User: A tryptophan sits on a strand of this target, a bacterial toxin-antitoxin system protein, in the site facing a 63-residue helical minibinder.

Target: MNKDFDNWNEDKKRLHDRVSIPFSNTREVWWCSLGINIGVEIDGKNENYERPVLILKVFNKEMLWVVPLTSKPKSNKFYFKILYGEGNESYVILSQSRILSAKRLIRKIDRLPEETFKKIIIKFKNQL

Starting binder: MNVKEFLNLSFDELRRLRRELGVEGFARYLQAIIDEAERRGTASHEQLAKARIKAGLVILEPQ

Predicted structure:
């Protein structure tokens, strides 16, 4: 499967130059311009290279710690199933948590209940 | 520091590093280590996964 690095590079330049930075909070799920990444790392989809992410921590206006979501189930200790939005099943990919710029955020989908978020944090702890 | 060295640090050592750098600085530092290892291919996928999780746990600890 060929990855479209060159088109992503052009979108990355546009995102970099973006002036408006949306406000976001912990536990929110957002469509995010995740882009095209390396090897087995999860990529964004469609012409905007977007994928839902869960915000784990907001360091400042622009700097976030996030995890990507996928609808594709895997029987893997790093995948944790959640429900969000209208009850759609999704999986948090704990092993791909990272810093992202809020300039990549497109639109908010949901905010997870505190209890669901706590379960995700516990799952992080259980990976060690 | 490389990914292998990071994985060998205790949580107490990592908490000290977080105090020295601040949580934002700690996150930037560890992400740079992970990104360099990915670019150079010097760490396995499992090592990178564990490093991201270990860093996230320290980042998410209450202050």
């Amino acid at each position: 499967m060929n990855k479209d690095f060159d088109n992503w590079n052009e979108d990355k330049k546009r995102l970099h130059d973006r002036v408006s930075i949306p406000f976001s909070n912990t536990r929110e799920v957002w469509w995010c311009s995740l882009g095209i990444n390396i090897g087995v790392e999860i990529d964004g989809k469609n012409e905007n290279y977007e994928r839902p992410v869960l915000i784990l921590k907001v360091f400042n206006k622009e700097m976030l710690w996030v995890v990507p979501l996928t609808s594709k189930p895997k029987s893997n200790k790093f995948y944790f199933k959640i429900l969000y939005g209208e009850g759609n099943e999704s999986y948090v990919i704990l092993s791909q948590s990272r810093i992202l710029s809020a300039k990549r955020l497109i639109r908010k989908i949901d905010r997870l209940p505190e209890e669901t978020f706590k379960k995700i944090i516990i799952k992080f702890k259980n990976q060690l | 520091m490389n990914v292998k060295e990071f994985l060998n640090l205790s949580f107490d050592e990592l908490r000290r590093l977080r105090r020295e750098l601040g949580v934002e600085g700690f996150a930037r530092y560890l992400q740079a280590i992970i990104d360099e290892a990915e670019r150079r291919g010097t760490a396995s996928h499992e090592q990178l996964a564990k490093a991201r999780i270990k860093a996230g746990l320290v980042i998410l600890e209450p202050q």

How do they meet?

Advisor: The binder's third helix lies across the strands bearing that tryptophan, W65, and F59. Its fourth helix reaches the target's F78, F124 and L128. All structures and binding effects here are computed from modelled interfaces, not measured. Each trial mutates the parent, the best binder so far.

User: In the fourth helix, I59 rests against target K57, F59 and W65, while loop residue E61 has no lasting contact. What would you anticipate from I59V+E61D?

Advisor: A predicted decline, with no reliable pose. Valine may be too short to reach the aromatic rings, though the two mutations aren't separated.

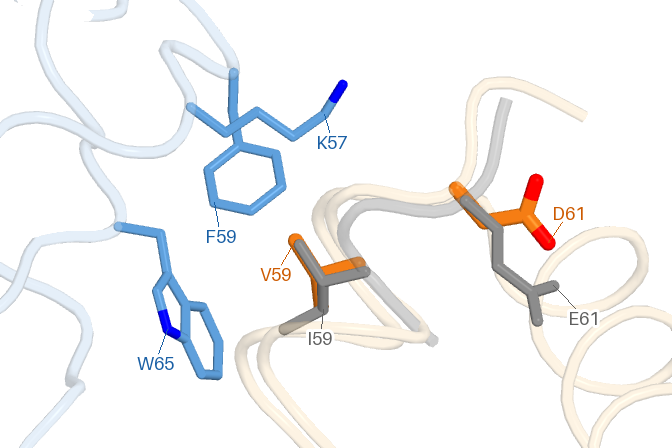
I59V+E61D near target K57, F59 and W65, with old side chains gray, new ones orange and target residues blue. Only one of the repeated predictions is pictured each time, with dashes for its possible hydrogen bonds; the description keeps to bonds found in a majority of the models.

User: In that helix, H45 touches target V40, and R52 lies against target S95 and Q96 and hydrogen-bonds to S97. Does H45P+R52L attach better?

Advisor: No, it is predicted to attach far less well, with no clear placement. Proline may disturb the helix, and leucine cannot make arginine's side-chain hydrogen bond.

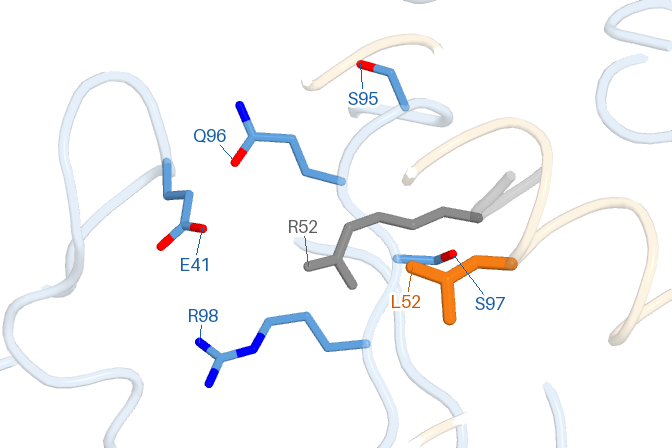
R52L beside target E41 and S95 through R98.

User: L30, in the third helix, makes no consistent target contact. What's the verdict on L30A?

Advisor: Very unfavorable: much weaker predicted binding and an uncertain pose. The contacts don't explain it; perhaps leucine supports the binder's own core.

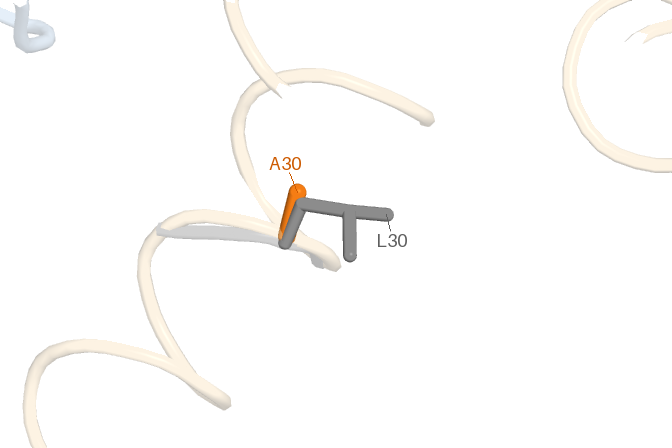
L30A, overlaid on the parent's pose.

User: A49, in the fourth helix, sits against target F78 and S95. Could A49E+I59M, which also replaces the isoleucine by target W65, boost binding?

Advisor: No, predicted binding falls sharply, and the model cannot settle on a pose. Glutamate may bury a charge against the phenylalanine, while flexible methionine may fit less snugly than isoleucine.

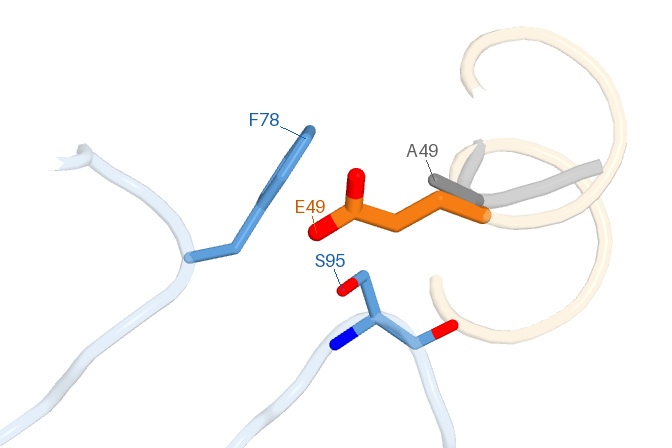
A49E overlaid on the parent's pose, by target F78 and S95.

User: The third helix's E38 lies near target E41, a like charge, and the fourth's E46 has no regular partner. What do you expect from E38D+E46R?

Advisor: A decline in predicted binding, without a dependable pose. Aspartate keeps the negative charge and suits helices less, and reversing the charge at 46 may also cost something.

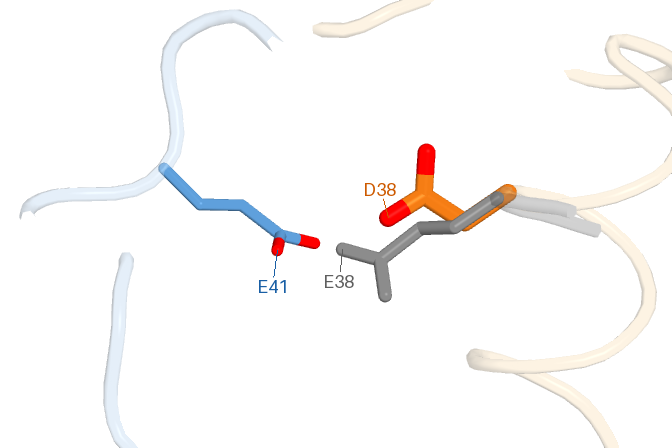
E38D near target E41.

User: Back to H45, on target V40, and A49, on target F78 and S95. Does H45R+A49D bind better?

Advisor: No, far worse in the prediction, with no convincing placement. Both put charges against hydrophobic groups, where shedding water is probably costly.

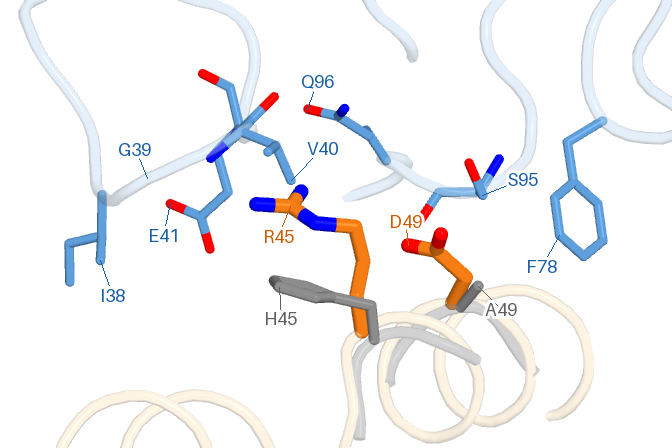
H45R+A49D overlaid on the parent's pose, near target V40, F78 and S95.

User: In the third helix, V23 touches target K57 and F59, while Q31 touches target I99 and hydrogen-bonds to its backbone. What's the verdict on V23Y+Q31V?

Advisor: Unfavorable: modelled binding weakens and the pose becomes unclear. Tyrosine may be too bulky, and valine has no amide to bond with that backbone.

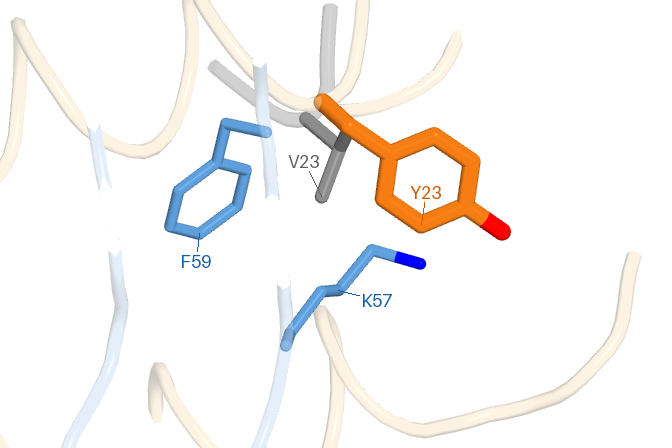
V23Y beside target K57 and F59.

User: Nearby, E24 hydrogen-bonds to target N60 and touches F59 and M63, while A27 meets target F59 and I99. Could E24K+A27Y strengthen binding?

Advisor: No, a large loss is predicted, with no trustworthy pose. Lysine cannot accept a hydrogen bond as glutamate does, and tyrosine probably overfills alanine's space.

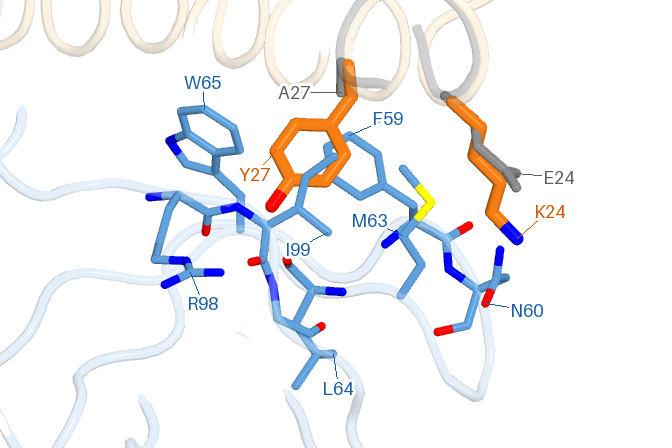
E24K+A27Y overlaid on the parent's pose, near target F59, N60, M63 and I99.

User: Neither Q47, in the fourth helix, nor E61, in the loop, stays in touch with the target. What would you anticipate from Q47E+E61D?

Advisor: A predicted improvement, so this becomes the parent. Neither new residue makes a lasting contact, so the effect seems indirect. Binder E46 gains a salt bridge to target K77, A27 reaches target W65 and E38 touches target E41, while R52 loses a hydrogen bond to target S97. Carrying E61D here casts suspicion on I59V in the first trial.

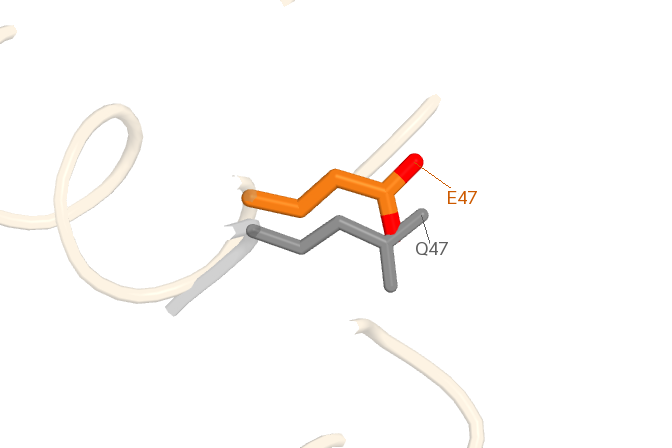
Close-up of Q47E.

User: E24 still meets target N60 and M63, and the fourth helix's L57 lies against target F124, K125 and L128. Does E24L+L57M attach better?

Advisor: No, it is predicted to attach less well. L24 touches target F59 and M63 but gives up the N60 hydrogen bond, and M57 adds target Q127. Elsewhere, binder R52 regains its bond to target S97 and L60 reaches target F124, but F11, R28 and Q31 each lose a contact. The added hydrophobic packing apparently doesn't repay the losses.

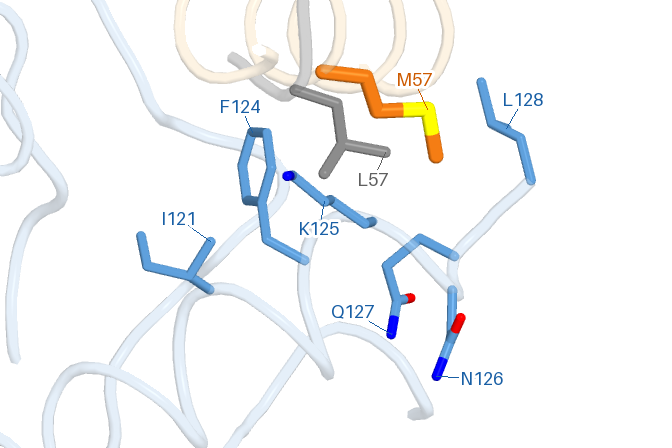
L57M among target F124, K125, Q127 and L128.

User: In this parent, R52 forms a salt bridge with target E41 and contacts S95 through S97. What's the verdict on E24D+R52H, which also alters target N60's partner?

Advisor: Strongly unfavorable for predicted binding, with no clear pose. Both replacements are shorter and may miss their partners, and histidine is mostly uncharged.

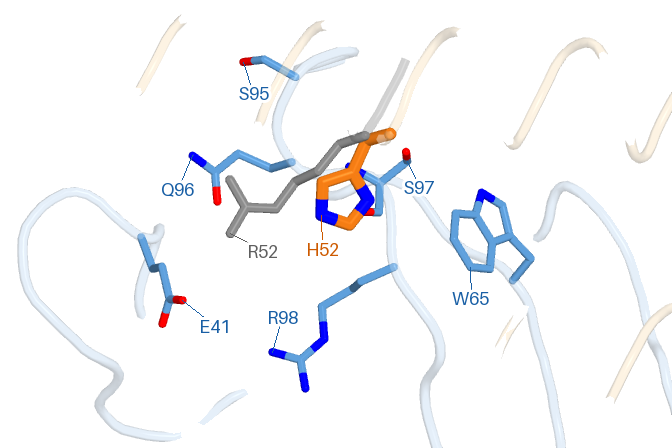
R52H overlaid on the parent's pose, near target E41 and S95 through R98.

User: In the third helix, R28 leans on target M63, and Q31 meets target R98 and I99. Could R28W+Q31P boost binding?

Advisor: No, computed binding drops steeply and placement is uncertain. Proline removes the hydrogen bond to target I99 and probably kinks the helix, so tryptophan's own effect is unknown.

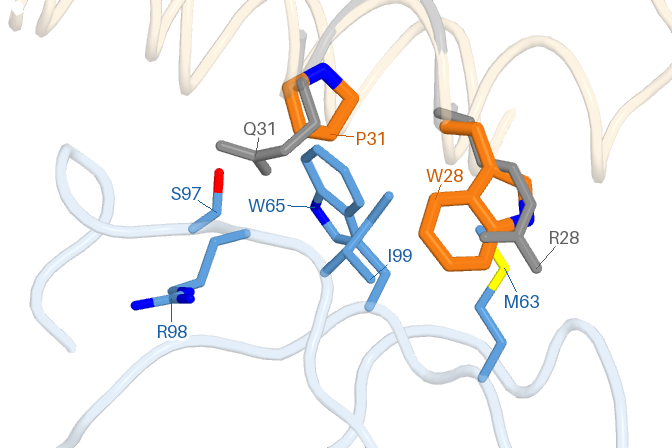
R28W+Q31P overlaid on the parent's pose, near target M63, R98 and I99.

User: H45 touches target V40. What do you expect from H45R alone?

Advisor: A large predicted decline, with no reliable pose, so this mutation needs no help from A49D. Since proline also appears in a declining variant, histidine's compact ring may suit this spot, though one contact explains little.

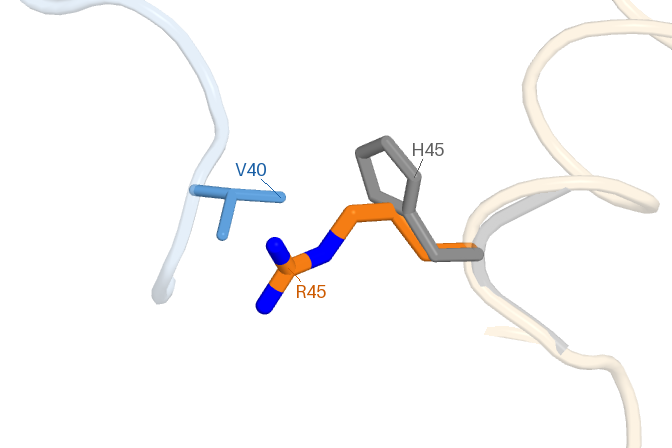
H45R overlaid on the parent's pose, beside target V40.

User: F11, in the second helix, rests on target L128. Does F11K bind better?

Advisor: No, it is predicted to bind far less well, and the pose is unresolved. A charged side chain likely spoils this hydrophobic contact and may also loosen the binder's fold.

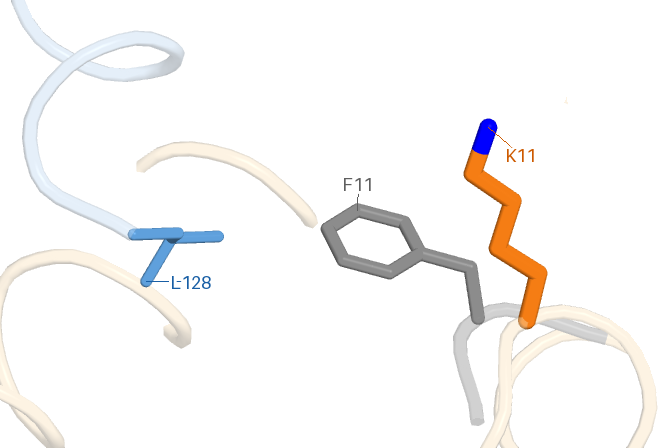
F11K overlaid on the parent's pose, beside target L128.

User: V23 meets target K57 and F59, and E24 meets target N60 and M63. What's the verdict on V23M+E24R?

Advisor: Much weaker predicted binding, without a settled pose. Methionine may crowd the strand, while arginine loses the hydrogen-bond acceptor and brings positive charge toward target K57.

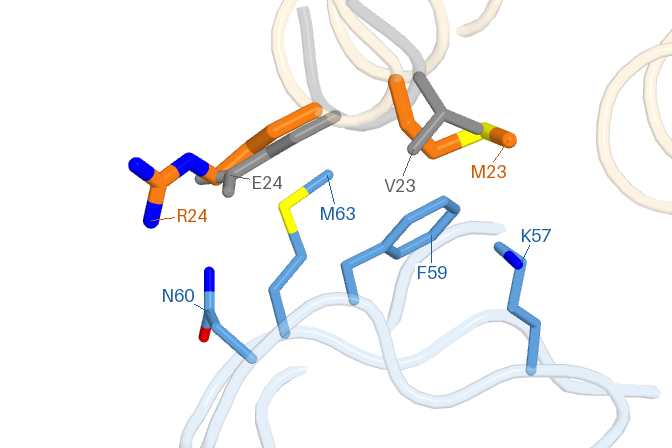
V23M+E24R overlaid on the parent's pose, near target K57, F59, N60 and M63.

User: A27 now sits against target F59 and W65. Could E24L+A27V, which also replaces the glutamate by target N60, help?

Advisor: No, predicted binding suffers badly, with no dependable placement. E24L keeps a pose when paired with L57M, hinting that even valine is too large at 27.

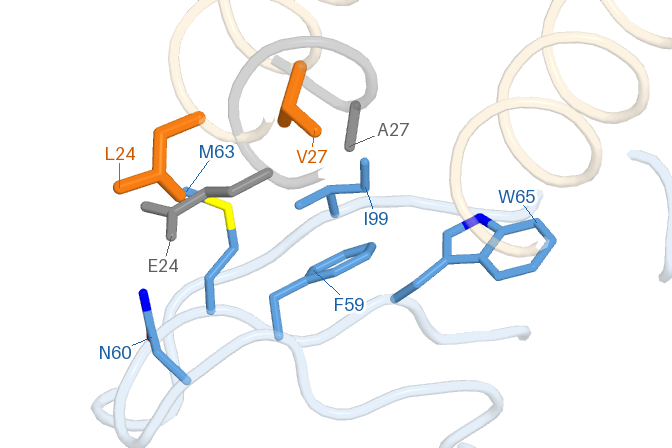
E24L+A27V near target F59, N60, M63 and W65.

User: What would you anticipate from A27Q+L57P, with A27 against those same rings and L57 against target F124, K125 and L128?

Advisor: A steep predicted decline and an unclear pose. Glutamine probably crowds the rings, while proline could break the fourth helix and remove leucine's packing.

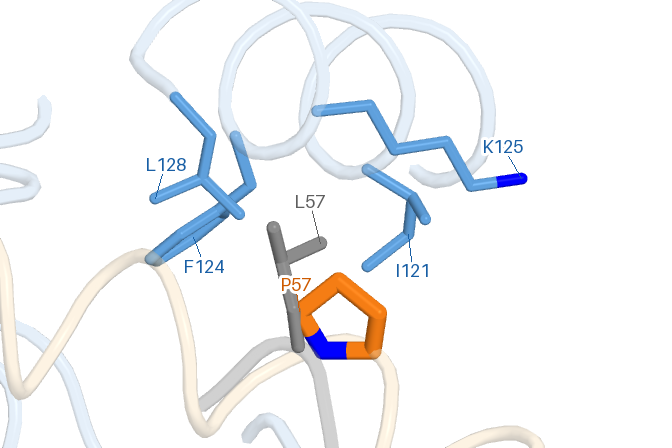
L57P overlaid on the parent's pose, near target F124, K125 and L128.

User: Y29, in the third helix, has no lasting target contact, and G56, in the fourth, only grazes target W65. Does Y29H+G56L attach better?

Advisor: Yes, it is predicted to attach better, and both mutations join the parent. H29 stays off the target, while the new leucine nestles against the target's own L56, W65 and F124. Binder L30, A49 and L60 gain contacts, and V23, A27 and Q31 each lose one. Leucine plausibly fills a hydrophobic gap and steadies the helix, though Y29H may contribute.

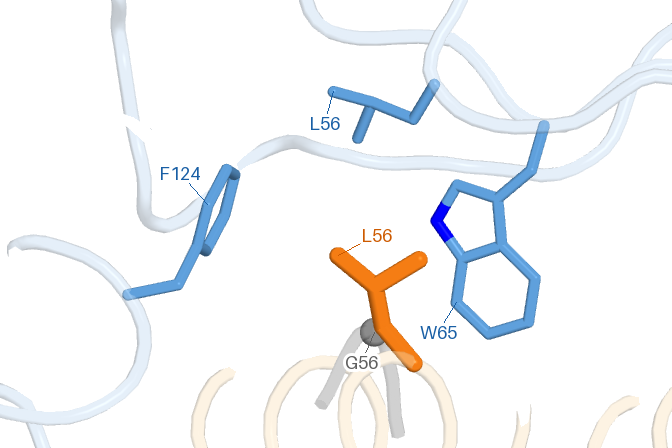
G56L against target L56, W65 and F124.

User: F26, in the third helix, has no persistent target contact. What's the verdict on F26Y?

Advisor: Favorable: stronger predicted binding, so it is kept. Y26 has no persistent contact either, but binder A27 returns to target W65 and Q31 touches and hydrogen-bonds to target I99, while L30 leaves W65. The added hydroxyl may subtly reposition the helix.

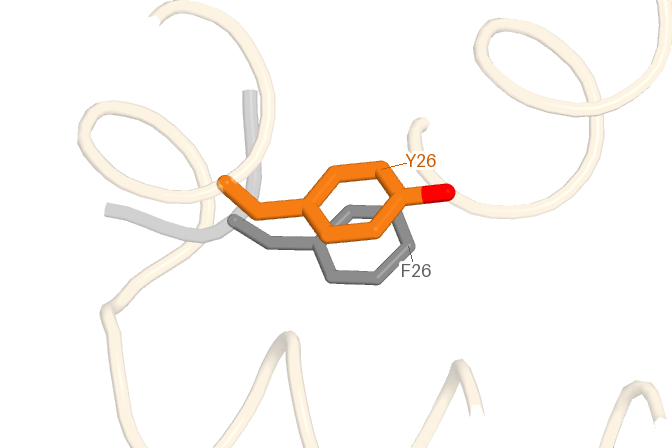
Close-up of F26Y.

User: Which design is best overall?

Advisor: The one carrying F26Y+Y29H+Q47E+G56L+E61D. It is predicted to bind far better than the start, with a confidently modelled interface.

Final binder: MNVKEFLNLSFDELRRLRRELGVEGYARHLQAIIDEAERRGTASHEELAKARIKALLVILDPQ

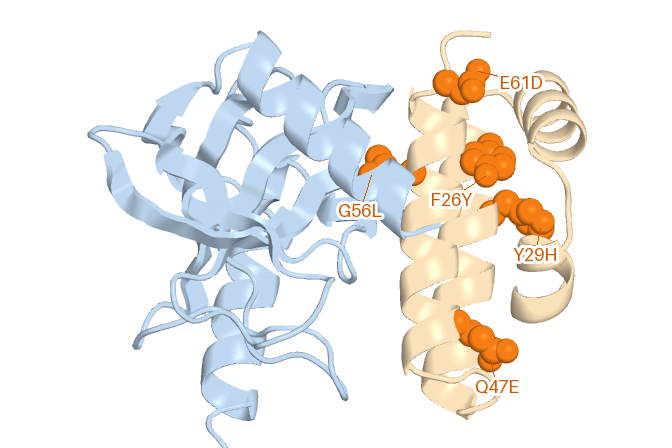
The final complex, with the target pale blue, the binder pale orange and changed side chains as orange spheres.

User: What does this target want from a binder?

Advisor: The predictions favor hydrophobic side chains from the fourth helix, namely I53, L56, L57 and I59, covering the target's F59, W65, F78, F124 and L128, with binder F11 also meeting L128. Small residues seem to suit the close approaches: V23 and A27 by target F59, and A49 by target F78.

Around that core, they favor polar partners: binder E24 for target N60, Q31 and R52 for the backbones of target I99 and S97, and E46 for target K77. Away from steady contact, they favor tyrosine at binder position 26 and leucine at 30.

They argue against lysine at 11, arginine at 45 and alanine at 30. Less certainly, since these mutations come in pairs, they discourage bulk at 23 or 27, acids at 49, replacing E24, R52 or I59, and prolines within the contacting helices.